# Side-chain swaps in a minibinder for a Thy-1-like protein

A site that combines oily helices with polar strands and loops poses a problem of chemical matching. Apolar side chains must fit closely enough to exclude water, while polar groups that give up water need new hydrogen-bond partners. Here an 83-residue helical minibinder faces such a site on a Thy-1 membrane glycoprotein-like protein from Pseudocrenilabrinae cichlids. All structures and binding effects described are predicted by computation, and none is measured in a laboratory.

Target sequence: MLKSLFVYGVLGVMLIPVKSKRITVCVEDDEELRVDCLIEPKPNKINTYQFSWSIGPRQETINTNVSGDSANKEFKDKSRVEELEPVGYRMTLSDFRDNLSDNTTFLCKISGQGENITVQKDNILSCSAVSLLLKNSWSWMVYLLLFFYHTHS

Starting binder: SNPLLIAILNTILKGVKNGEDDVEEKAENGIKEVEGSSLSEMQKMQDMMELFALKMILKNPKIRKKYKKMIIQMILAMIQQAN

Folding the sequences together gives this model.
Amino acid sequence: MLKSLFVYGVLGVMLIPVKSKRITVCVEDDEELRVDCLIEPKPNKINTYQFSWSIGPRQETINTNVSGDSANKEFKDKSRVEELEPVGYRMTLSDFRDNLSDNTTFLCKISGQGENITVQKDNILSCSAVSLLLKNSWSWMVYLLLFFYHTHS
Amino acid sequence: SNPLLIAILNTILKGVKNGEDDVEEKAENGIKEVEGSSLSEMQKMQDMMELFALKMILKNPKIRKKYKKMIIQMILAMIQQAN
Repeated sequence: MLKSLFVYGVLGVMLIPVKSKRITVCVEDDEELRVDCLIEPKPNKINTYQFSWSIGPRQETINTNVSGDSANKEFKDKSRVEELEPVGYRMTLSDFRDNLSDNTTFLCKISGQGENITVQKDNILSCSAVSLLLKNSWSWMVYLLLFFYHTHS
Repeated sequence: SNPLLIAILNTILKGVKNGEDDVEEKAENGIKEVEGSSLSEMQKMQDMMELFALKMILKNPKIRKKYKKMIIQMILAMIQQAN
């Protein structure tokens, strides 16, 4: 009876559709902030990026390659942007903790298309967990359920 | 965005961070709150199954203590996905 309910629950979780979030935020071991912007670029065009975060009541640009726009020099000097394979851009930013409010909204735009996410200052996911937990989110839940069931049933 | 699920997960997260003994109950209360909500039946099923999985992980106090950091990262990932 109890085992049957567990198996049914696992199968039910596996049937739930999972949608990947196109922006993720995490912290690296060296206290660097990583923002991945997984927006698909426009084909056959030079793509632009813009990364910003909320500072008080304003969205401040951290790093951008948009002509005519400027980033806050302090943040740009502490950041870098690299292109990801197969899609997207990654921004890393050092020395970020003094600028975080209790809730900070990160915004990324790739060729005018944007995604945002709000993170809590003391509750930022570690980057070592991102590829395991976010990219395969419900599959790791199935593995964890089976693990805990086997070790404590 | 799923603000109900996020609120439930933050309540559980605080309990896990503080080592509270009632975190399994918080997950169960969350399941009941989702069941009684105005969400679609599909969304209710998804949220209730996620909270049930979390409830089962939170059941054993020894597991909570030993894997506290991993459980916190798991809840944070759930919150980020619900955002």

Swapped residues always belong to the binder, and the partners they touch to the target. Each variant is built on, and compared with, the best design so far. Initially that is the starting binder, whose placement is too uncertain for contacts to be assigned.

## Q46V and E50V

Two polar residues in helix 3, Gln46 and Glu50, neither with a known partner, become valines. The variant is predicted to bind worse. Its placement remains uncertain, so the added apolar surface finds no clear use.

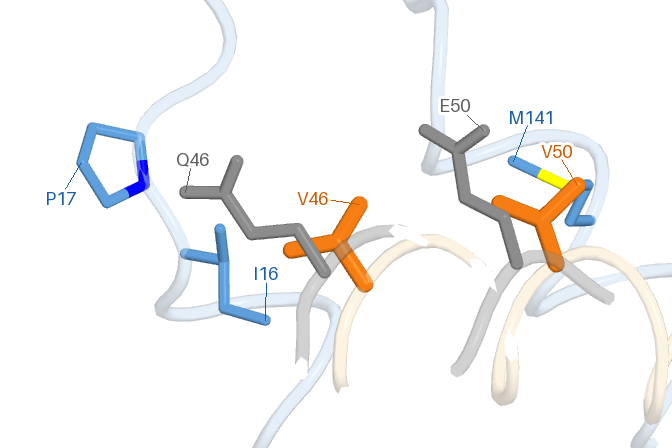
Q46V and E50V with target Ile16, Pro17 and Met141; in close-ups, old side chains are gray, new ones orange and target residues blue. Throughout, dashed lines are the polar contacts of just the one model drawn; some don't hold up in repeat predictions, and the text doesn't count them.

## E50Y, Y67L and Q73E

Glu50 now becomes aromatic, while in helix 4 Tyr67 loses its ring and Gln73 gains a negative charge. Predicted affinity decreases. No dependable interface emerges to explain why.

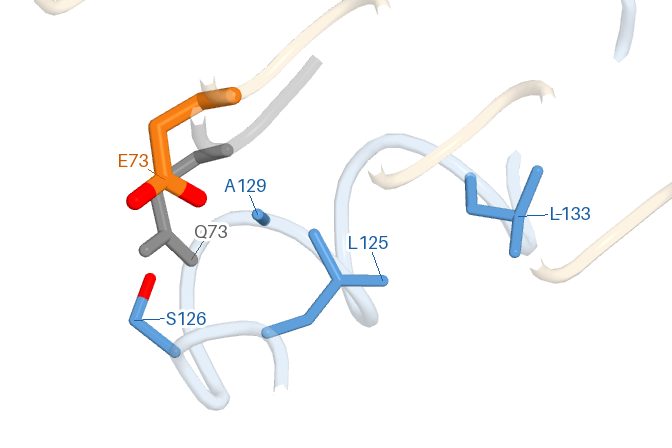
Q73E with target Leu125, Ser126, Ala129 and Leu133.

## Y67L, Q73E and A82L

The same helix 4 pair is combined with a leucine in place of Ala82, near the C-terminus. This combination is also computed to be unfavorable, and the binder still has no settled position.

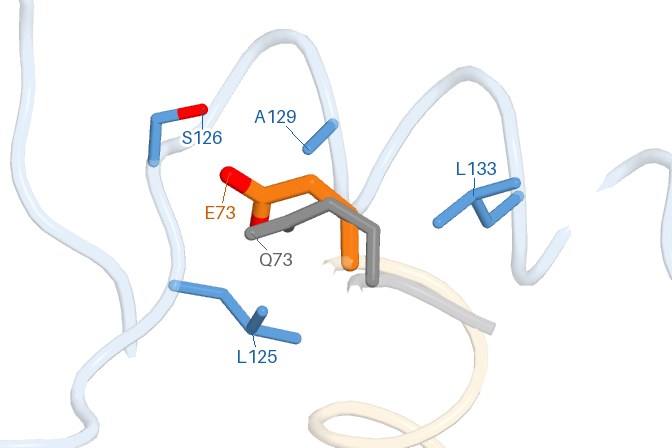
Q73E shown with Leu125, Ser126, Ala129 and Leu133 of the target.

## K17M, M49F and Q73H

Lys17 in helix 1 loses its charge, and rings replace Met49 in helix 3 and Gln73. Together the swaps are predicted to impair binding. There are no reliable contacts from which to infer a cause.

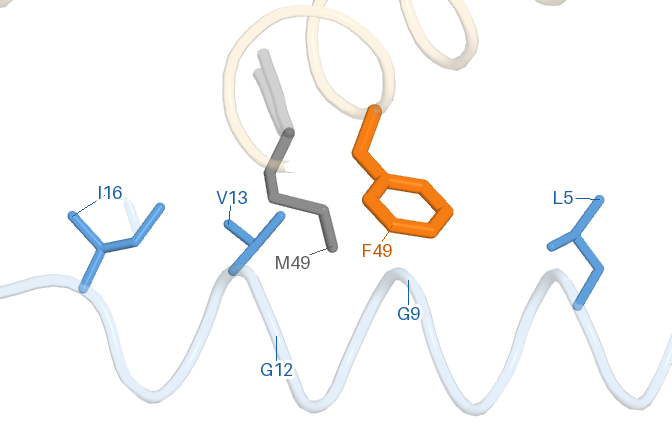
M49F with target Leu5, Gly9, Gly12, Val13 and Ile16.

## I57L, Q73L and Q81I

Ile57 in helix 3 changes its branching, and Gln73 and Gln81 in helix 4 turn hydrophobic. Predicted affinity falls, with placement still unresolved. Extra hydrophobicity alone appears insufficient to locate this binder.

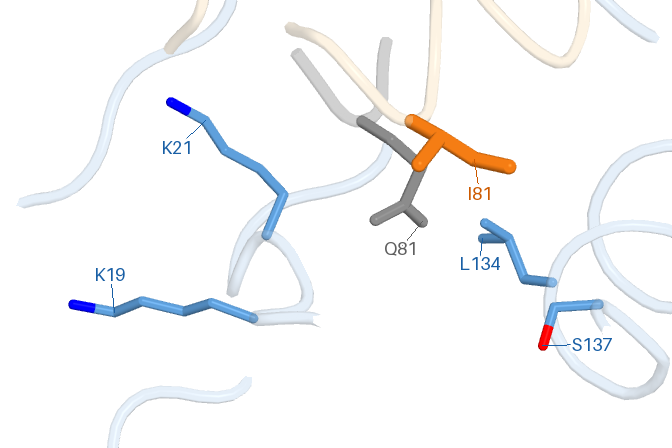
Q81I with target Lys19, Lys21, Leu134 and Ser137.

## A53G and L76Y

Ala53 in helix 3 loses its methyl group, and Leu76 in helix 4 becomes a larger aromatic. The variant is predicted to bind worse. Glycine tends to destabilize helices, but without a trustworthy complex that explanation is speculative.

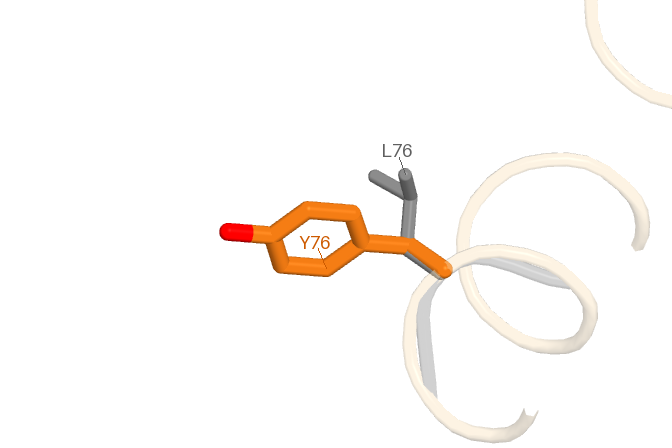
L76Y, with the old binder laid onto the new pose and no target residue near enough to draw.

## D47M, Q73E and N83Q

Asp47 in helix 3 becomes methionine, Gln73 becomes glutamate, and the terminal Asn83 lengthens by one methylene. None of the three has an assigned partner beforehand. The swaps are predicted to improve binding, and this variant becomes the best design so far.

The binder now has a defined position. Glu73 hydrogen-bonds to Ser126 and touches Ala129. Gln83 lies against the target strand at Ile117 and Thr118, hydrogen-bonding to the Thr118 backbone and, through its own backbone, to Lys21. Met47 has no consistent partner. Glutamine's longer reach may help secure the binder's end, but no swap is isolated, and Q73E has already appeared in two unfavorable combinations.

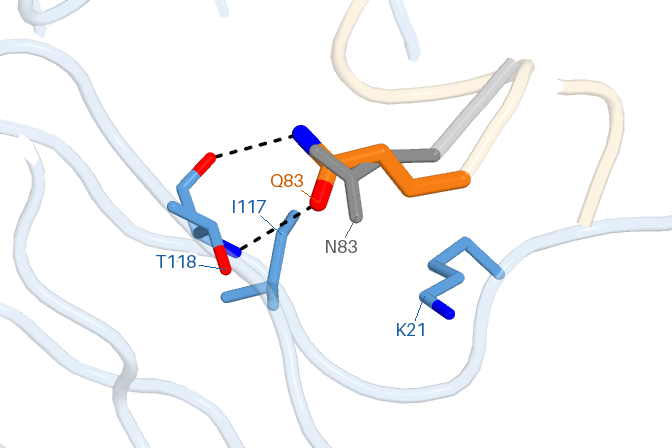
N83Q with target Lys21, Ile117 and Thr118.

## M70P, Q81M and Q83N

In helix 4, Met70 rests against Phe148 and Gln81 against Leu134, while Gln83 makes the contacts just described. With these three swaps, predicted affinity decreases sharply and the defined placement is lost. Proline lacks the backbone NH that a helix needs and probably distorts helix 4, although the shorter Asn83 or the loss of the Gln81 amide could contribute.

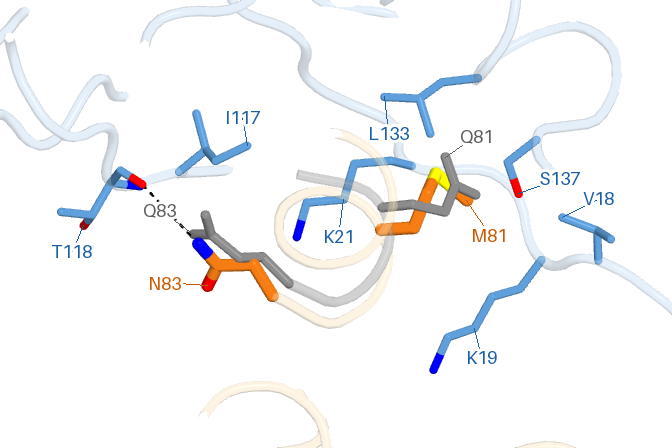
Q83N and Q81M with target Lys19, Lys21, Ile117, Thr118 and Leu133.

## A53I and L76F

Both swaps add bulk, at Ala53, which touches Leu145, and at Leu76, which touches Asn123 and Leu125. The variant is predicted to bind far worse. It can no longer be placed reliably, perhaps because one or both positions have little spare room.

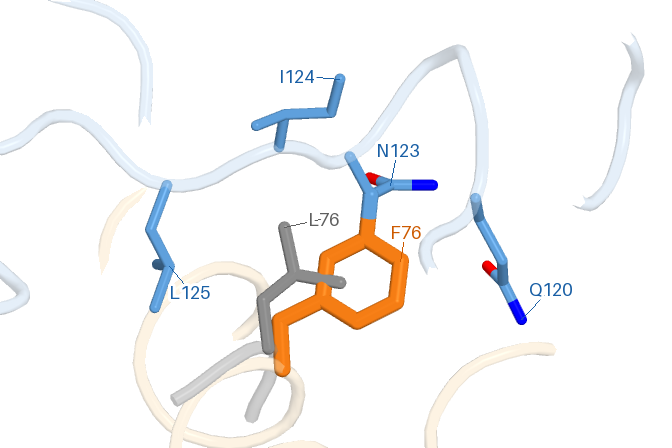
L76F with target Gln120, Asn123, Ile124 and Leu125.

## I57V, L76F and Q81G

Phenylalanine again replaces Leu76, while Ile57, in contact with Phe148, and Gln81, in contact with Leu134, both shrink. This set is computed to be strongly unfavorable and leaves no definite interface. The recurrence of Phe76 casts suspicion on its ring, though trimming two contacting side chains could also be costly.

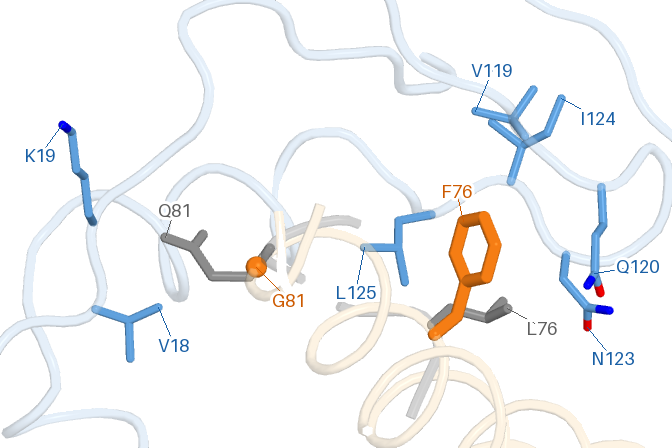
L76F and Q81G with target Val18, Lys19, Gln120, Asn123 and Leu125.

## N10Q and L76H

Asn10 in helix 1, which hydrogen-bonds to Gln120, is lengthened, and Leu76 beside Asn123 and Leu125 becomes histidine. Predicted affinity drops steeply, and the binder's position becomes uncertain. Every ring tried at position 76 has now accompanied a loss, suggesting a poor fit, although Gln10 may also disturb the hydrogen bond.

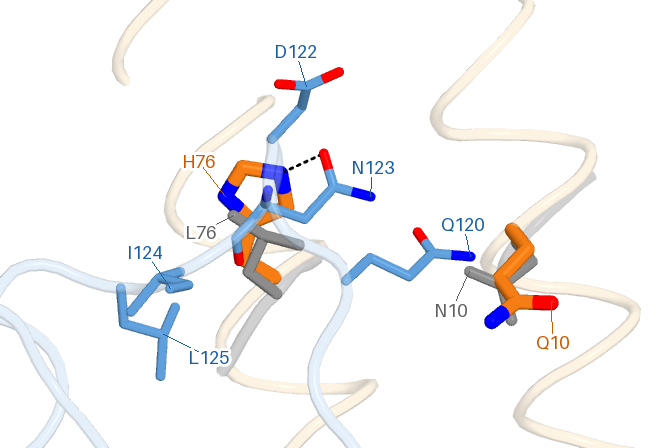
L76H and N10Q with target Gln120, Asp122, Asn123, Ile124 and Leu125.

## Y67L and L76V

Two helix 4 residues become smaller: Tyr67, which touches Phe148, and Leu76, which touches Asn123 and Leu125. The variant is predicted to bind far better and becomes the best design so far, carrying both swaps along with the earlier three.

The binder shifts on the target. Leu67 nestles against Phe147, His150 and Thr151, while Val76 keeps the partners that leucine had. Binder Ile57 and Ile63 leave Phe148, and Ile63 also leaves His152. In exchange, binder Ala53 gains target Leu11 and Leu15, and binder Met56 gains Leu11. The smaller side chains plausibly let helices 3 and 4 seat against both ends of the target chain. Y67L gave no benefit in its earlier combinations, so its value may depend on context.

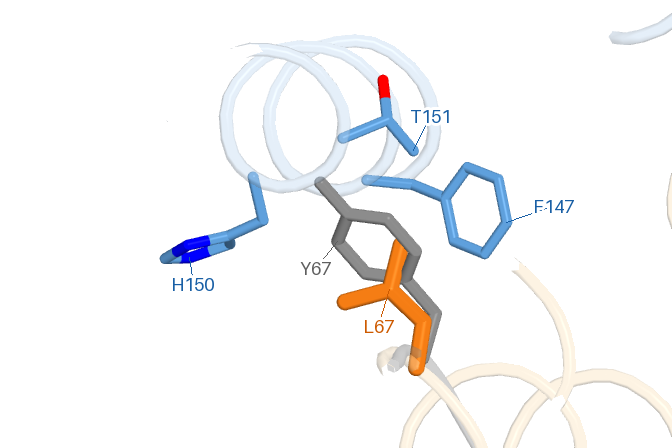
Y67L with target Phe147, His150 and Thr151, the old binder laid onto the new pose.

## N60D, M70L and A82L

Asn60, in a loop, and Ala82 have no regular partners, whereas Met70 lies along Tyr143, Leu146 and Phe147 and hydrogen-bonds to Tyr143 through its backbone. The swaps are predicted to impair binding severely.

Leu70 retains only a packing contact with Tyr143, and Asp60 and Leu82 gain nothing. Binder Ile63 loses Phe147, and binder Lys66 loses its hydrogen bonds to the backbone of His150 and Ser153. A branched leucine probably cannot follow this surface as flexible methionine does, though its effect is not isolated.

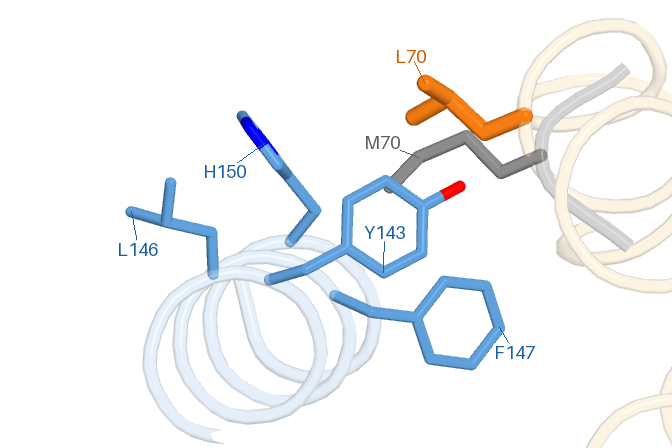
M70L with target Tyr143, Leu146, Phe147 and His150.

## I63L and A82L

Ile63 in helix 4, which touches Phe147 and Thr151, becomes its isomer, and the unengaged Ala82 is again enlarged. Predicted affinity decreases. Leu63 keeps Thr151 but exchanges Phe147 for His150, and Leu82 remains without a partner. Binder Lys66 loses both bonds to the target backbone, and binder Met56 loses Leu11. Branching therefore seems to matter at position 63, even at equal size.

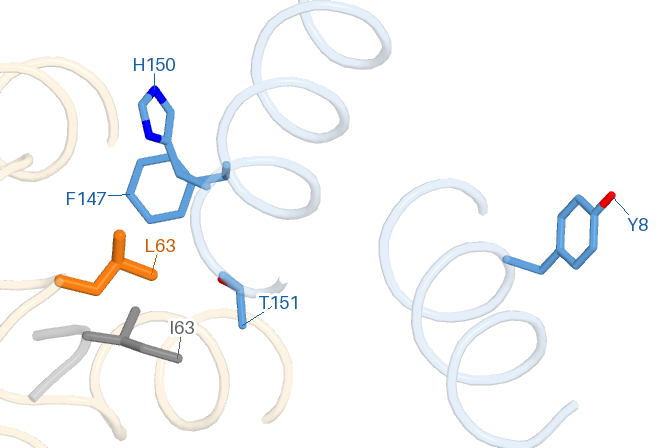
I63L with target Tyr8, Phe147, His150 and Thr151.

## E50Y and V76L

Glu50, against Leu15, becomes tyrosine, and Val76, against Asn123 and Leu125, reverts to leucine. The pair is computed to be highly unfavorable.

Tyr50 touches Ile16 instead, and Leu76 keeps the same partners, but the binder moves. Its Glu73, Gln80 and Gln83 gain hydrogen bonds to Ser126, Val25 and Lys21, respectively, while its Ala53 and Met56 lose their hold on Leu11 and Leu15. The polar gains apparently fail to repay that lost packing.

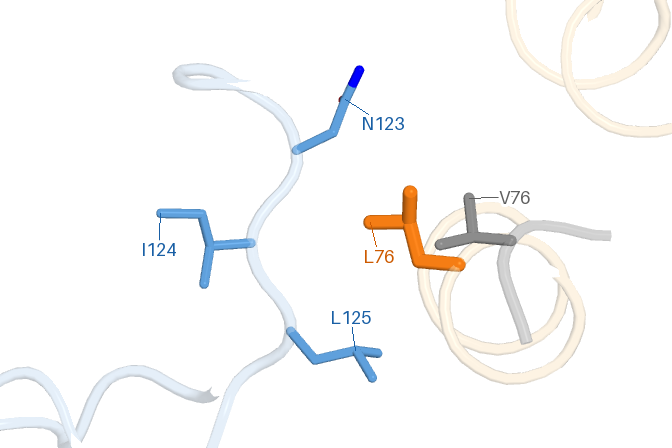
V76L with target Asn123, Ile124 and Leu125.

## I63L and V76L

Leucine replaces both Ile63, beside Phe147 and Thr151, and Val76, beside Asn123 and Leu125. The variant is predicted to bind much worse. Leu63 again trades Phe147 for His150, and the binder shifts, bringing its Met49 onto Val13 and Ile16 and its Met56 onto Phe148. The same helix 3 contacts with Leu11 and Leu15 vanish. I63L cost less when paired with A82L, which implicates Leu76.

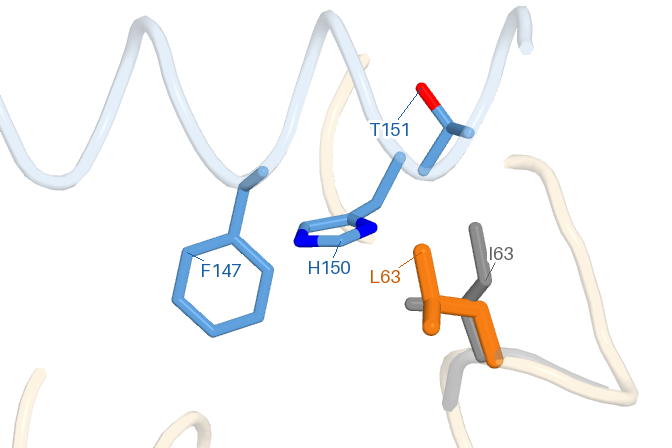
I63L with target Phe147, His150 and Thr151, the old binder laid onto the new pose.

## Q43M and V76L

Gln43 in helix 3 has no lasting partner, and its swap accompanies another return to leucine beside Asn123 and Leu125. Predicted affinity decreases greatly. Met43 is likewise unengaged. The binder shifts, its Ala77 meeting Leu125 and its Gln80 meeting Thr24 and Val25, and the same helix 3 contacts are lost. Since this loss recurs with three different companion swaps, the size of residue 76 probably governs how the whole binder sits.

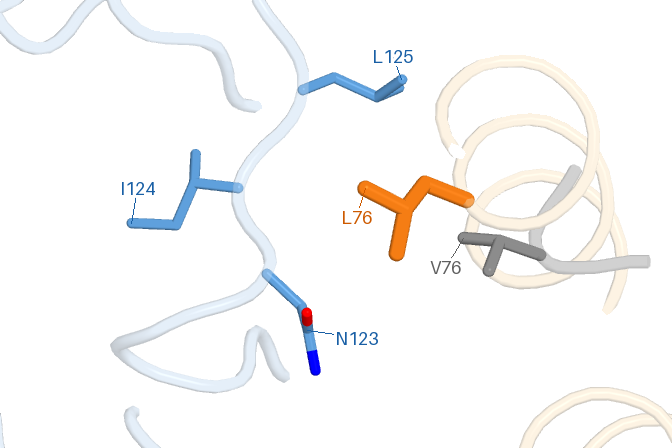
V76L shown with Asn123, Ile124 and Leu125 of the target.

## I57L, M74W and Q83T

Ile57 touches Phe147, Met74 in helix 4 fits among Trp140, Tyr143 and Leu144, and Gln83 hydrogen-bonds to the Thr118 backbone. Swapping all three is predicted to impair binding markedly.

Thr83 preserves the Thr118 contacts, but Leu57 disengages and Trp74 touches only Met141. As the binder moves, its Met56 loses Leu11 and its Ile63 loses Phe147 and Thr151. The rigid indole may be too large for the space methionine fills, though I57L could share responsibility.

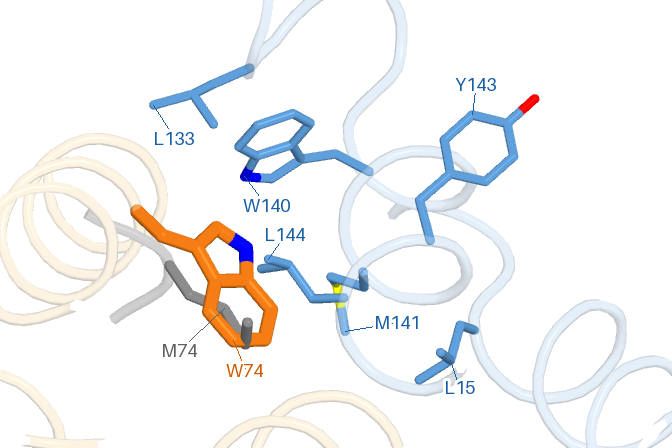
M74W with target Leu15, Leu133, Trp140, Met141, Tyr143 and Leu144.

## M78Y and Q83R

Met78 in helix 4, against Leu15, becomes aromatic, and Gln83, at Thr118, becomes positively charged. Predicted affinity falls sharply, and no reliable placement survives. Crowding near Leu15 or an arginine ill suited to the strand could each be the cause.

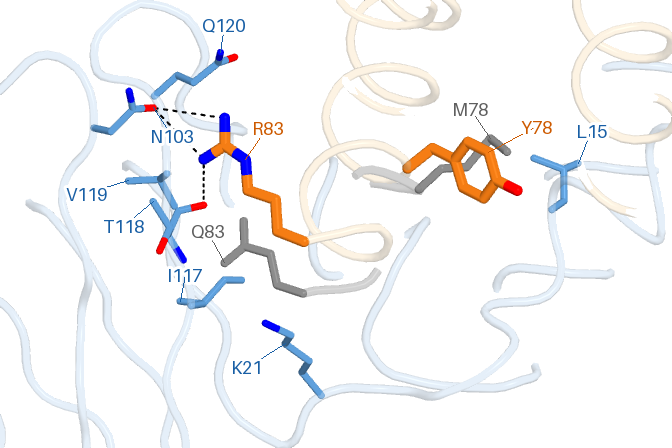
Q83R and M78Y with target Leu15, Lys21, Ile117, Thr118 and Gln120.

## The resulting design

The best design overall carries D47M, Y67L, Q73E, L76V and N83Q. It is predicted to bind far better than the starting binder, with a confidently modelled interface.

Its sequence: SNPLLIAILNTILKGVKNGEDDVEEKAENGIKEVEGSSLSEMQKMQMMMELFALKMILKNPKIRKKLKKMIIEMIVAMIQQAQ

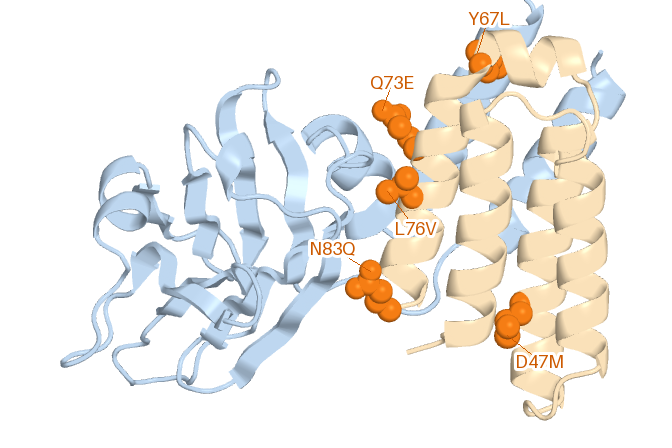
The whole final complex, with the target pale blue, the binder pale orange and side chains that differ from the start as orange spheres.

## What this target wants from a binder

The predictions favor an apolar core built mainly from aliphatic side chains. On the binder, Ile57, Ile63, Leu67, Met70 and Ile71 gather around target Phe147, and flexible Met74 fits among target Trp140, Tyr143 and Leu144. Binder Phe52, Ala53, Met56 and Met78 cover target Leu11 and Leu15. The best-supported preference is for a compact valine at binder position 76, beside target Asn123 and Leu125.

Polar binder residues complete the modelled interface. Asn10 hydrogen-bonds to Gln120, Lys17 to Asn123, and Glu73 now to Tyr143. Lys66 reaches the target backbone at His150 and Ser153, Gln81 at Lys19, and Gln83 at Thr118.

The predictions disfavor leucine or rings at binder position 76, proline within helix 4, leucine at 57, 63 or 70, and large aromatics at 74 or 78. Because every variant combines swaps, these preferences remain inferences. Together they point to side chains sized so that the binder can rest on the target's helices at both ends of its chain at once.